The target was the molybdopterin synthase sulfur carrier subunit from Dacini.

Target sequence: MSCVAEDNLVEVKVLFFAKAREISGLSSTTFITEQHIHVSKLLNQICQKFAVDSIRDSCVIAINECYCDNLVNLQEGDEVAIIPAISGG

Starting binder sequence: SELEEYIDELVERTYRYLKEKGIDERGLSRRMREELRELAREIVEKYGPEAIERFARVLVRVVLKSQ

Nobody measured binding here: the structures, and the effects of every edit, were computed by a structure prediction model.

## Trial 1

The edit R31E, made to the starting design, left predicted affinity about the same, so R31 was kept. This position is in the binder's helix 2, beside the glycine-rich tail of the target. R31 lay against the target's G88 and G89, and E31 did the same. Glycines have no side-chain charge to pair with, which may be why reversing the charge mattered little.

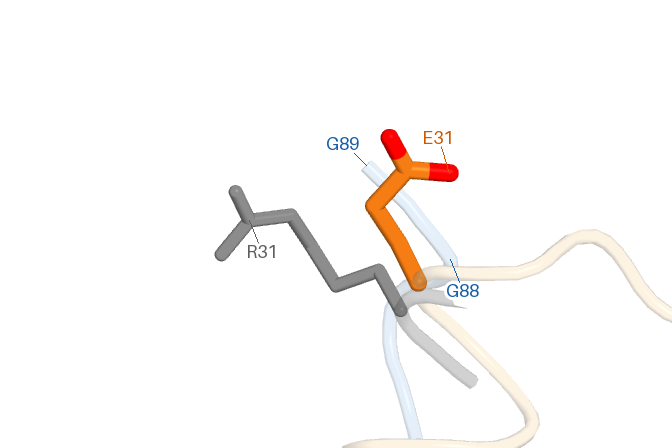
Close-up of R31E, with the old side chain in gray, the new one in orange and the target's G88 and G89 in blue. Throughout, dashed lines are the polar contacts of just the one model drawn; only those that persist from model to model count as bonds in the text.

## Trial 2

The edit K65E made a poorer predicted binder than the best design so far, and K65 stayed. Near the end of the binder's helix 3, K65 hydrogen-bonded to the backbone of the target's D57 and lay along S58, C59 and V60. E65 kept only the contact with V60. A likely reason is charge: lysine suits the neighborhood of the acidic D57, whereas glutamate would be repelled by it.

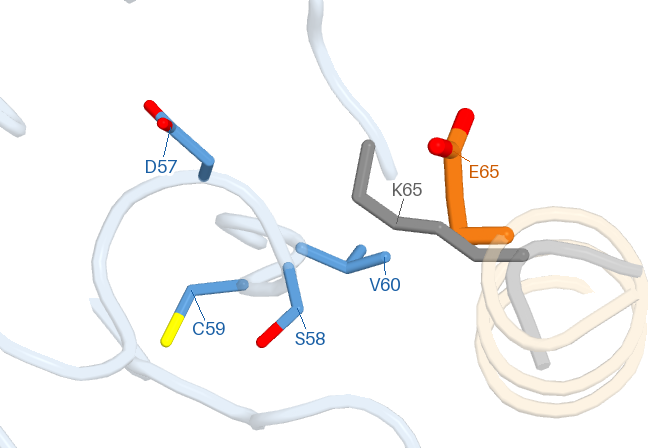
Close-up of K65E beside the target's D57, S58, C59 and V60.

## Trial 3

With the edit E42D, predicted affinity was far lower, and the edit was dropped. E42, in the binder's helix 2, touched the target's F17, hydrogen-bonded to the backbone of A18 and formed a salt bridge with R21. D42 kept F17 and the salt bridge but lost the bond to A18. Elsewhere, the binder's R54 lost its salt bridge with the target's E65. Aspartate has the same charge on a shorter side chain, so reach probably mattered here as well as charge.

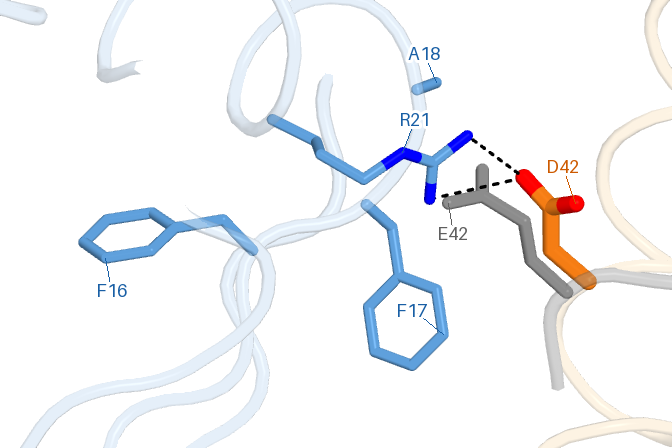
Close-up of E42D, with the target's F16, F17, A18 and R21.

## Trial 4

The edit E42H was strongly disfavored by the calculation, and E42 remained in the best design so far. H42 still touched the target's F17, but both the hydrogen bond to the A18 backbone and the salt bridge with R21 were gone. Histidine carries no negative charge to offer R21, which probably explains much of the loss. The binder's K46 also came close to the target's K13, a pairing of like charges.

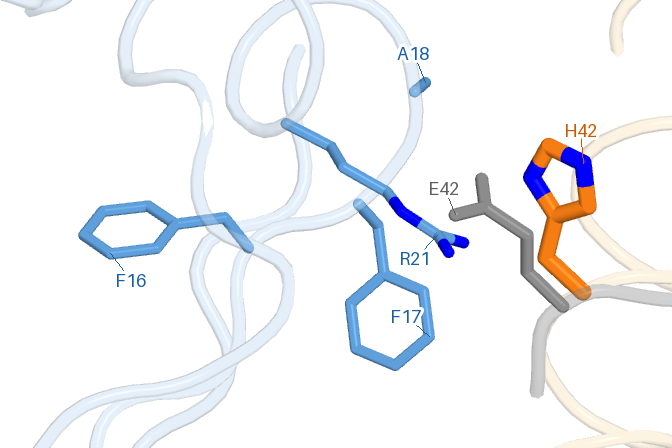
Close-up of E42H, with the target's F16, F17, A18 and R21.

## Trial 5

Two edits were made together, S29A and L39I, and the calculation ranked the result level with the best design so far; neither was carried forward. S29, in the loop before the binder's helix 2, made only slight contact with the target's G88, as did A29. L39, within that helix, sat against the target's F17 and I83, while I39 met A18 and I83. The binder's E35 lost a hydrogen bond to the G88 backbone. Leucine and isoleucine are similar in size and equally nonpolar, which may be why the exchange cost so little.

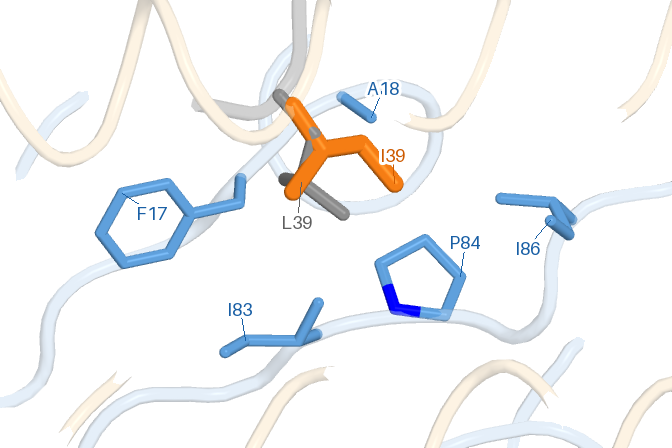
Close-up of L39I, with the target's F17, A18, I83, P84 and I86.

## Trial 6

The paired edits I43E and R61S came out far behind in the prediction, and both were discarded. I43, in the binder's helix 2, had rested on the target's F17; R61, in helix 3, had rested on Y67. Neither replacement was placed with confidence, so their new contacts cannot be described. A charged glutamate is poorly suited to a place beside F17, and serine is much smaller than arginine, but the trial cannot divide the loss between them.

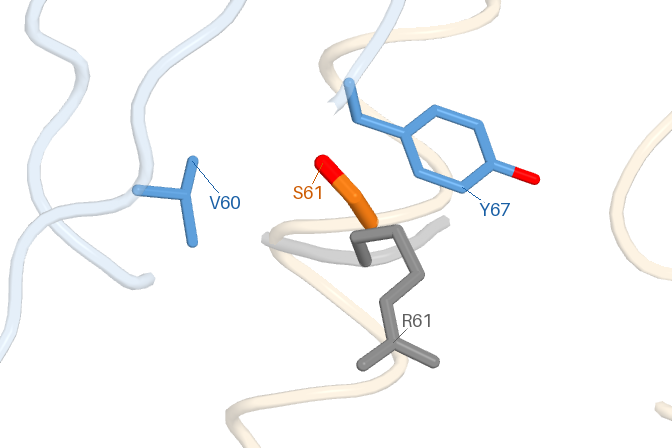
Close-up of R61S, with the target's V60 and Y67.

## Trial 7

The edits E42D and K65Q together gave a much poorer predicted binder, and neither was kept. This time D42 held both the hydrogen bond to the target's A18 backbone and the salt bridge with R21, but lost F17. Q65 bonded to the backbone of C59 instead of D57 and still touched V60. The binder's L39 also lost its contact with F17. Glutamine lacks the positive charge that lysine sets near the acidic D57, a plausible part of the loss, though the two edits cannot be separated.

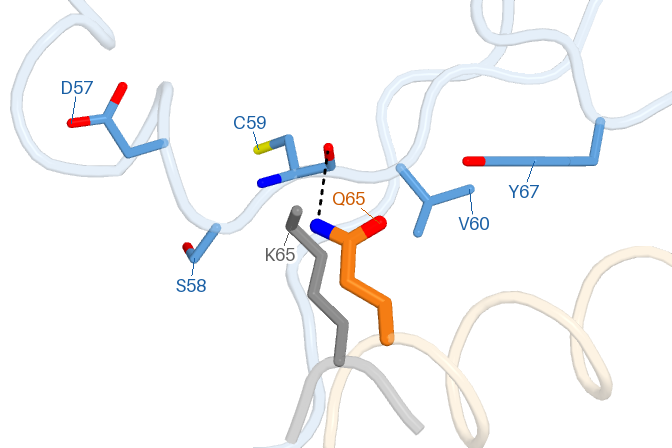
Close-up of K65Q, with the target's D57, S58, C59, V60 and Y67.

## Trial 8

The edit E35Q made no real difference to predicted affinity, and E35 was retained. E35, in the binder's helix 2, touched the target's I86 and hydrogen-bonded to the backbone of S87 and G88 and to the side chain of S87. Q35 kept I86 and the bond to the S87 backbone only, and the binder's L39 lost F17. Glutamine is about as large as glutamate and still polar, so the negative charge itself may count for little here.

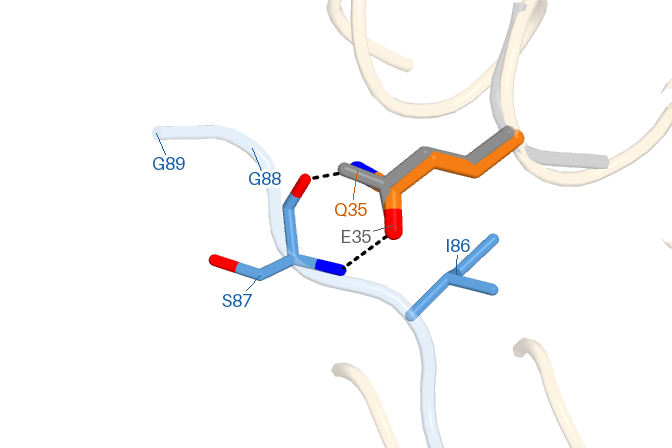
Close-up of E35Q, with the target's I86, S87, G88 and G89.

## Trial 9

The edits V58E and V62F, tried together, were heavily disfavored by the calculation; both valines stayed. In the binder's helix 3, V58 had nestled against the target's A62, C66 and Y67, and V62 against V60, I83 and A85. Neither new side chain had a reliable position in the model. This surface is largely nonpolar, so a charged glutamate probably fits it badly, and phenylalanine is much bulkier than valine. Which edit did more harm is unknown.

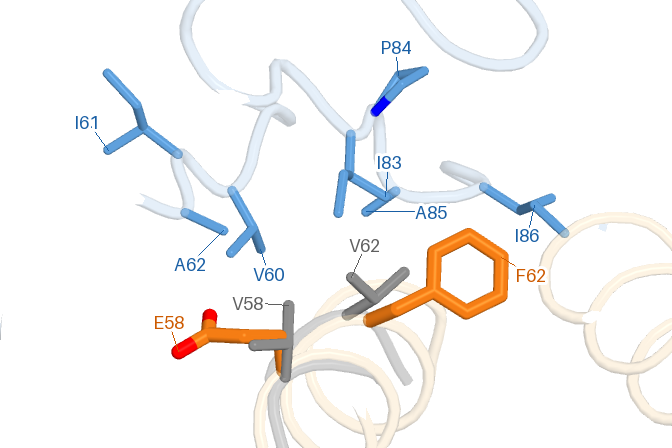
Close-up of V58E and V62F, with the target's V60, I61, A62, I83, P84, A85 and I86.

## Trial 10

The edit K46E lowered predicted affinity by a large margin and was not adopted. K46, in the binder's helix 2, lay along the target's L15 and F17 despite having R21, a like charge, nearby. E46 kept both contacts and formed a salt bridge with R21, yet the binder's E42 lost its own. The new acid apparently competed with E42 for the same arginine, so the apparent gain in charge pairing was no net gain.

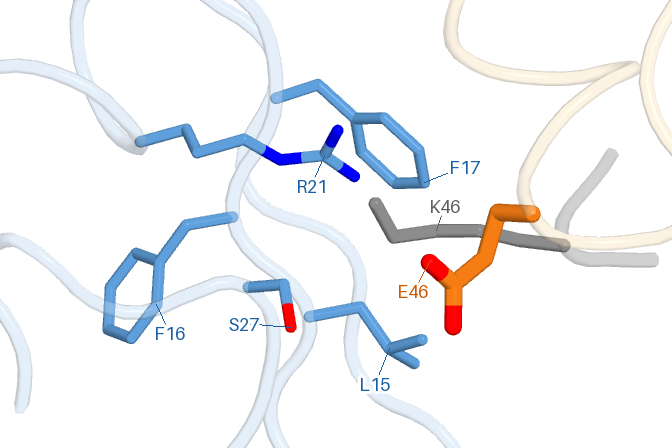
Close-up of K46E, with the target's L15, F16, F17, R21 and S27.

## Trial 11

The edits R31T and K65F fell far behind the best design so far in the prediction, and neither was taken up. T31 touched the target's G88 but no longer G89. F65 covered more of the target than K65 had, reaching D57, S58, C59, V60 and A85, but it lost the hydrogen bond to the D57 backbone, and the binder's V62 lost A85. Phenylalanine brings bulk without lysine's positive charge, which may be what this spot near D57 lacks, though R31T was changed too.

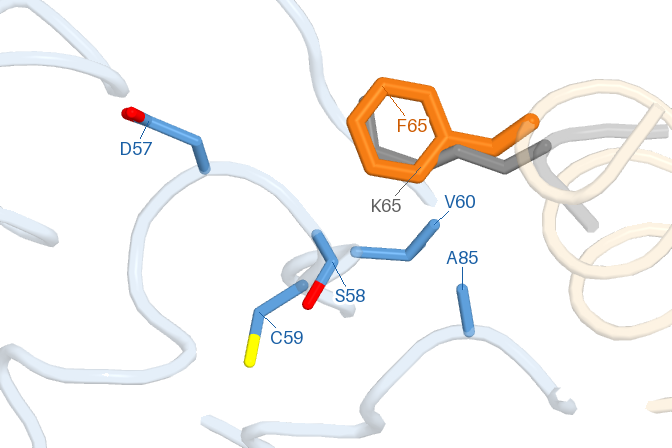
Close-up of K65F, with the target's D57, S58, C59, V60 and A85.

## Trial 12

The edits Y47L and R61H together gave a better predicted binder, and both were carried forward into the best design so far. Y47, in the binder's helix 2, had lain against the target's L15, F17 and E65; L47 only grazed these and E79. In helix 3, H61 kept the contact with Y67 that R61 had made, while the binder's V58 lost its own. The contacts do not explain the gain, and the trial does not show which edit produced it.

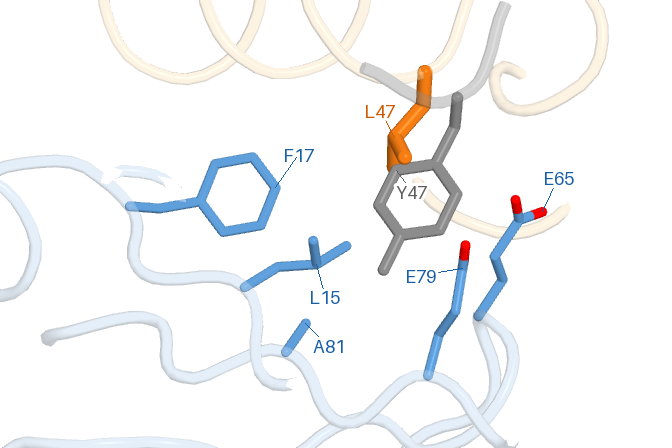
Close-up of Y47L, with the target's L15, F17, E65, E79 and A81.

## Trial 13

The edit H61N, made to the new best design, came out behind in the prediction, so H61 stayed. N61 still touched the target's Y67, and the binder's V58 regained contact with that residue. Since contacts were not lost, the likeliest difference is chemical: histidine has an aromatic ring to set against the tyrosine, and asparagine does not.

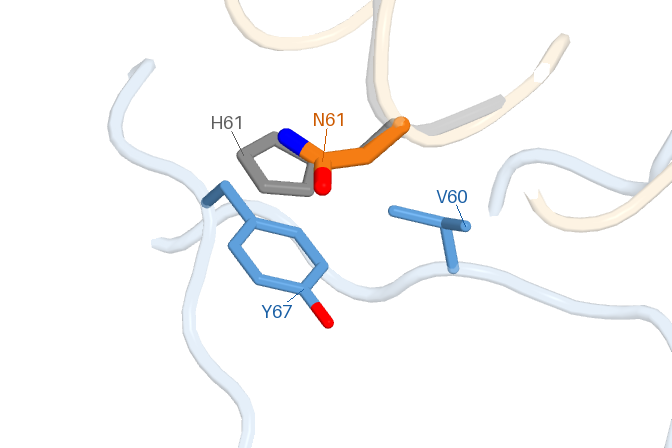
Close-up of H61N, with the target's V60 and Y67.

## Trial 14

The edit R54M was disfavored by the calculation, and R54 was kept. Both R54 and M54, in the binder's helix 3, lay against the target's E65. Nearby, the binder's V58 gained Y67 and H61 gained V60, while K65 lost its hydrogen bond to the D57 backbone. Methionine has no positive charge to complement the acidic E65, which probably outweighed the added contacts.

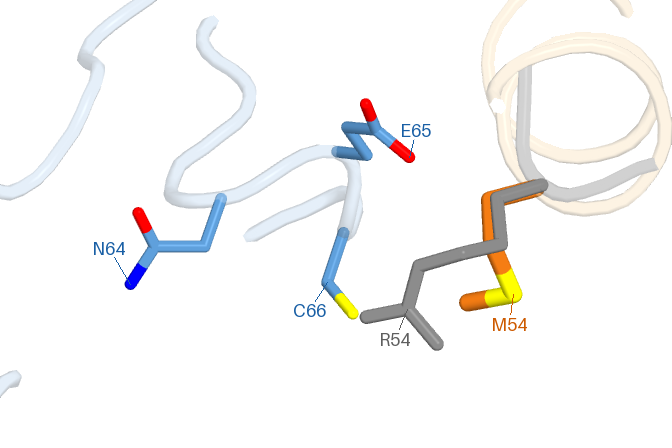
Close-up of R54M, with the target's N64, E65 and C66.

## Trial 15

The edits E42D and K46H together made a poorer predicted binder, and neither was carried forward. D42 kept its bond to the target's A18 backbone and its salt bridge with R21 but lost F17. In the best design so far, K46 touched F17 and hydrogen-bonded to the F16 backbone and to S27; H46 only brushed F17 and R21. Histidine is shorter than lysine, which may explain the lost bonds, but the share of each edit is unresolved.

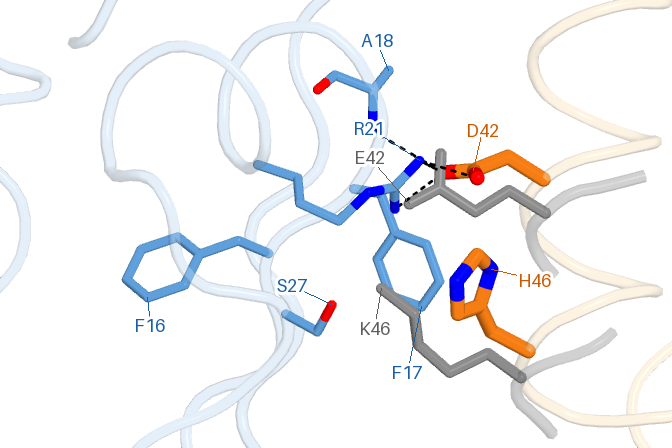
Close-up of E42D and K46H, with the target's F16, F17, A18, R21 and S27.

## Trial 16

The edit F55M was favored by the calculation and joined Y47L and R61H in the best design so far. F55, in the binder's helix 3, had touched the target's E65 and I83; M55 kept only E65. The binder's V58 gained Y67, while K65 lost its hydrogen bond to the D57 backbone. On balance these contacts do not account for the improvement. Methionine is nonpolar but slimmer and more flexible than phenylalanine, which may suit this spot better.

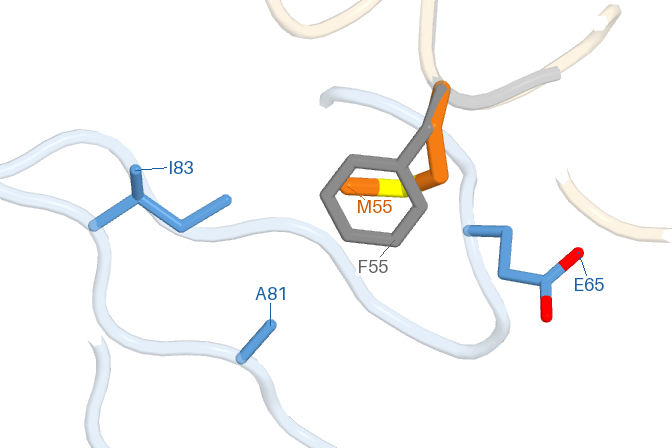
Close-up of F55M, with the target's E65, A81 and I83.

## Trial 17

The edits R31L and L47V together left predicted affinity practically unchanged, and the best design so far kept R31 and L47. L31 touched the target's G88 as R31 had, and V47 touched E65 as L47 had. Swapping one small nonpolar side chain for another at position 47 changed little that the contacts reveal.

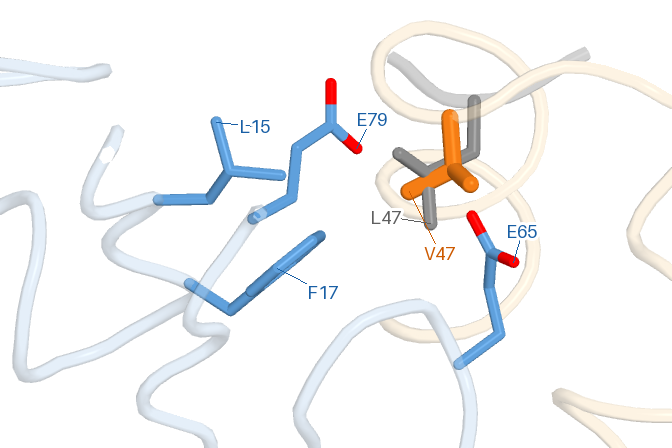
Close-up of L47V, with the target's L15, F17, E65 and E79.

## The final design

The best design overall carried Y47L, R61H and F55M, and its predicted affinity was far higher than that of the starting design.

Final binder sequence: SELEEYIDELVERTYRYLKEKGIDERGLSRRMREELRELAREIVEKLGPEAIERMARVLVHVVLKSQ

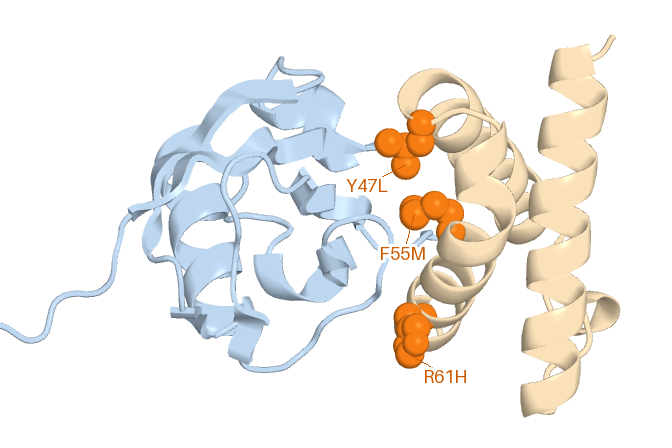
The whole final complex, with the target in pale blue, the binder in pale orange and the side chains that differ from the start as orange spheres.

## What this target wants from a binder

The predictions favor a binder whose helix 2 places glutamate at position 42, facing the target's A18 and R21. Aspartate and histidine both ranked lower there, so negative charge and full length seem to matter together. Lysine is favored at 46, where a second acid appeared to compete for R21.

On helix 3, positive charge is favored at 54, near the target's E65, and at 65, near D57; every replacement tried at 65 ranked lower, though two came with other edits. Histidine is preferred to asparagine at 61, against Y67, and methionine to phenylalanine at 55. Leucine at 47 came in with histidine at 61, so its own value is unproven.

Small nonpolar side chains at 43, 58 and 62 suit the target's F17 and its surface from V60 to A85. Charge or bulk there looks risky, although those edits were tested only in pairs. Positions 31, 35 and 39 appear more tolerant, and are the safer places to vary.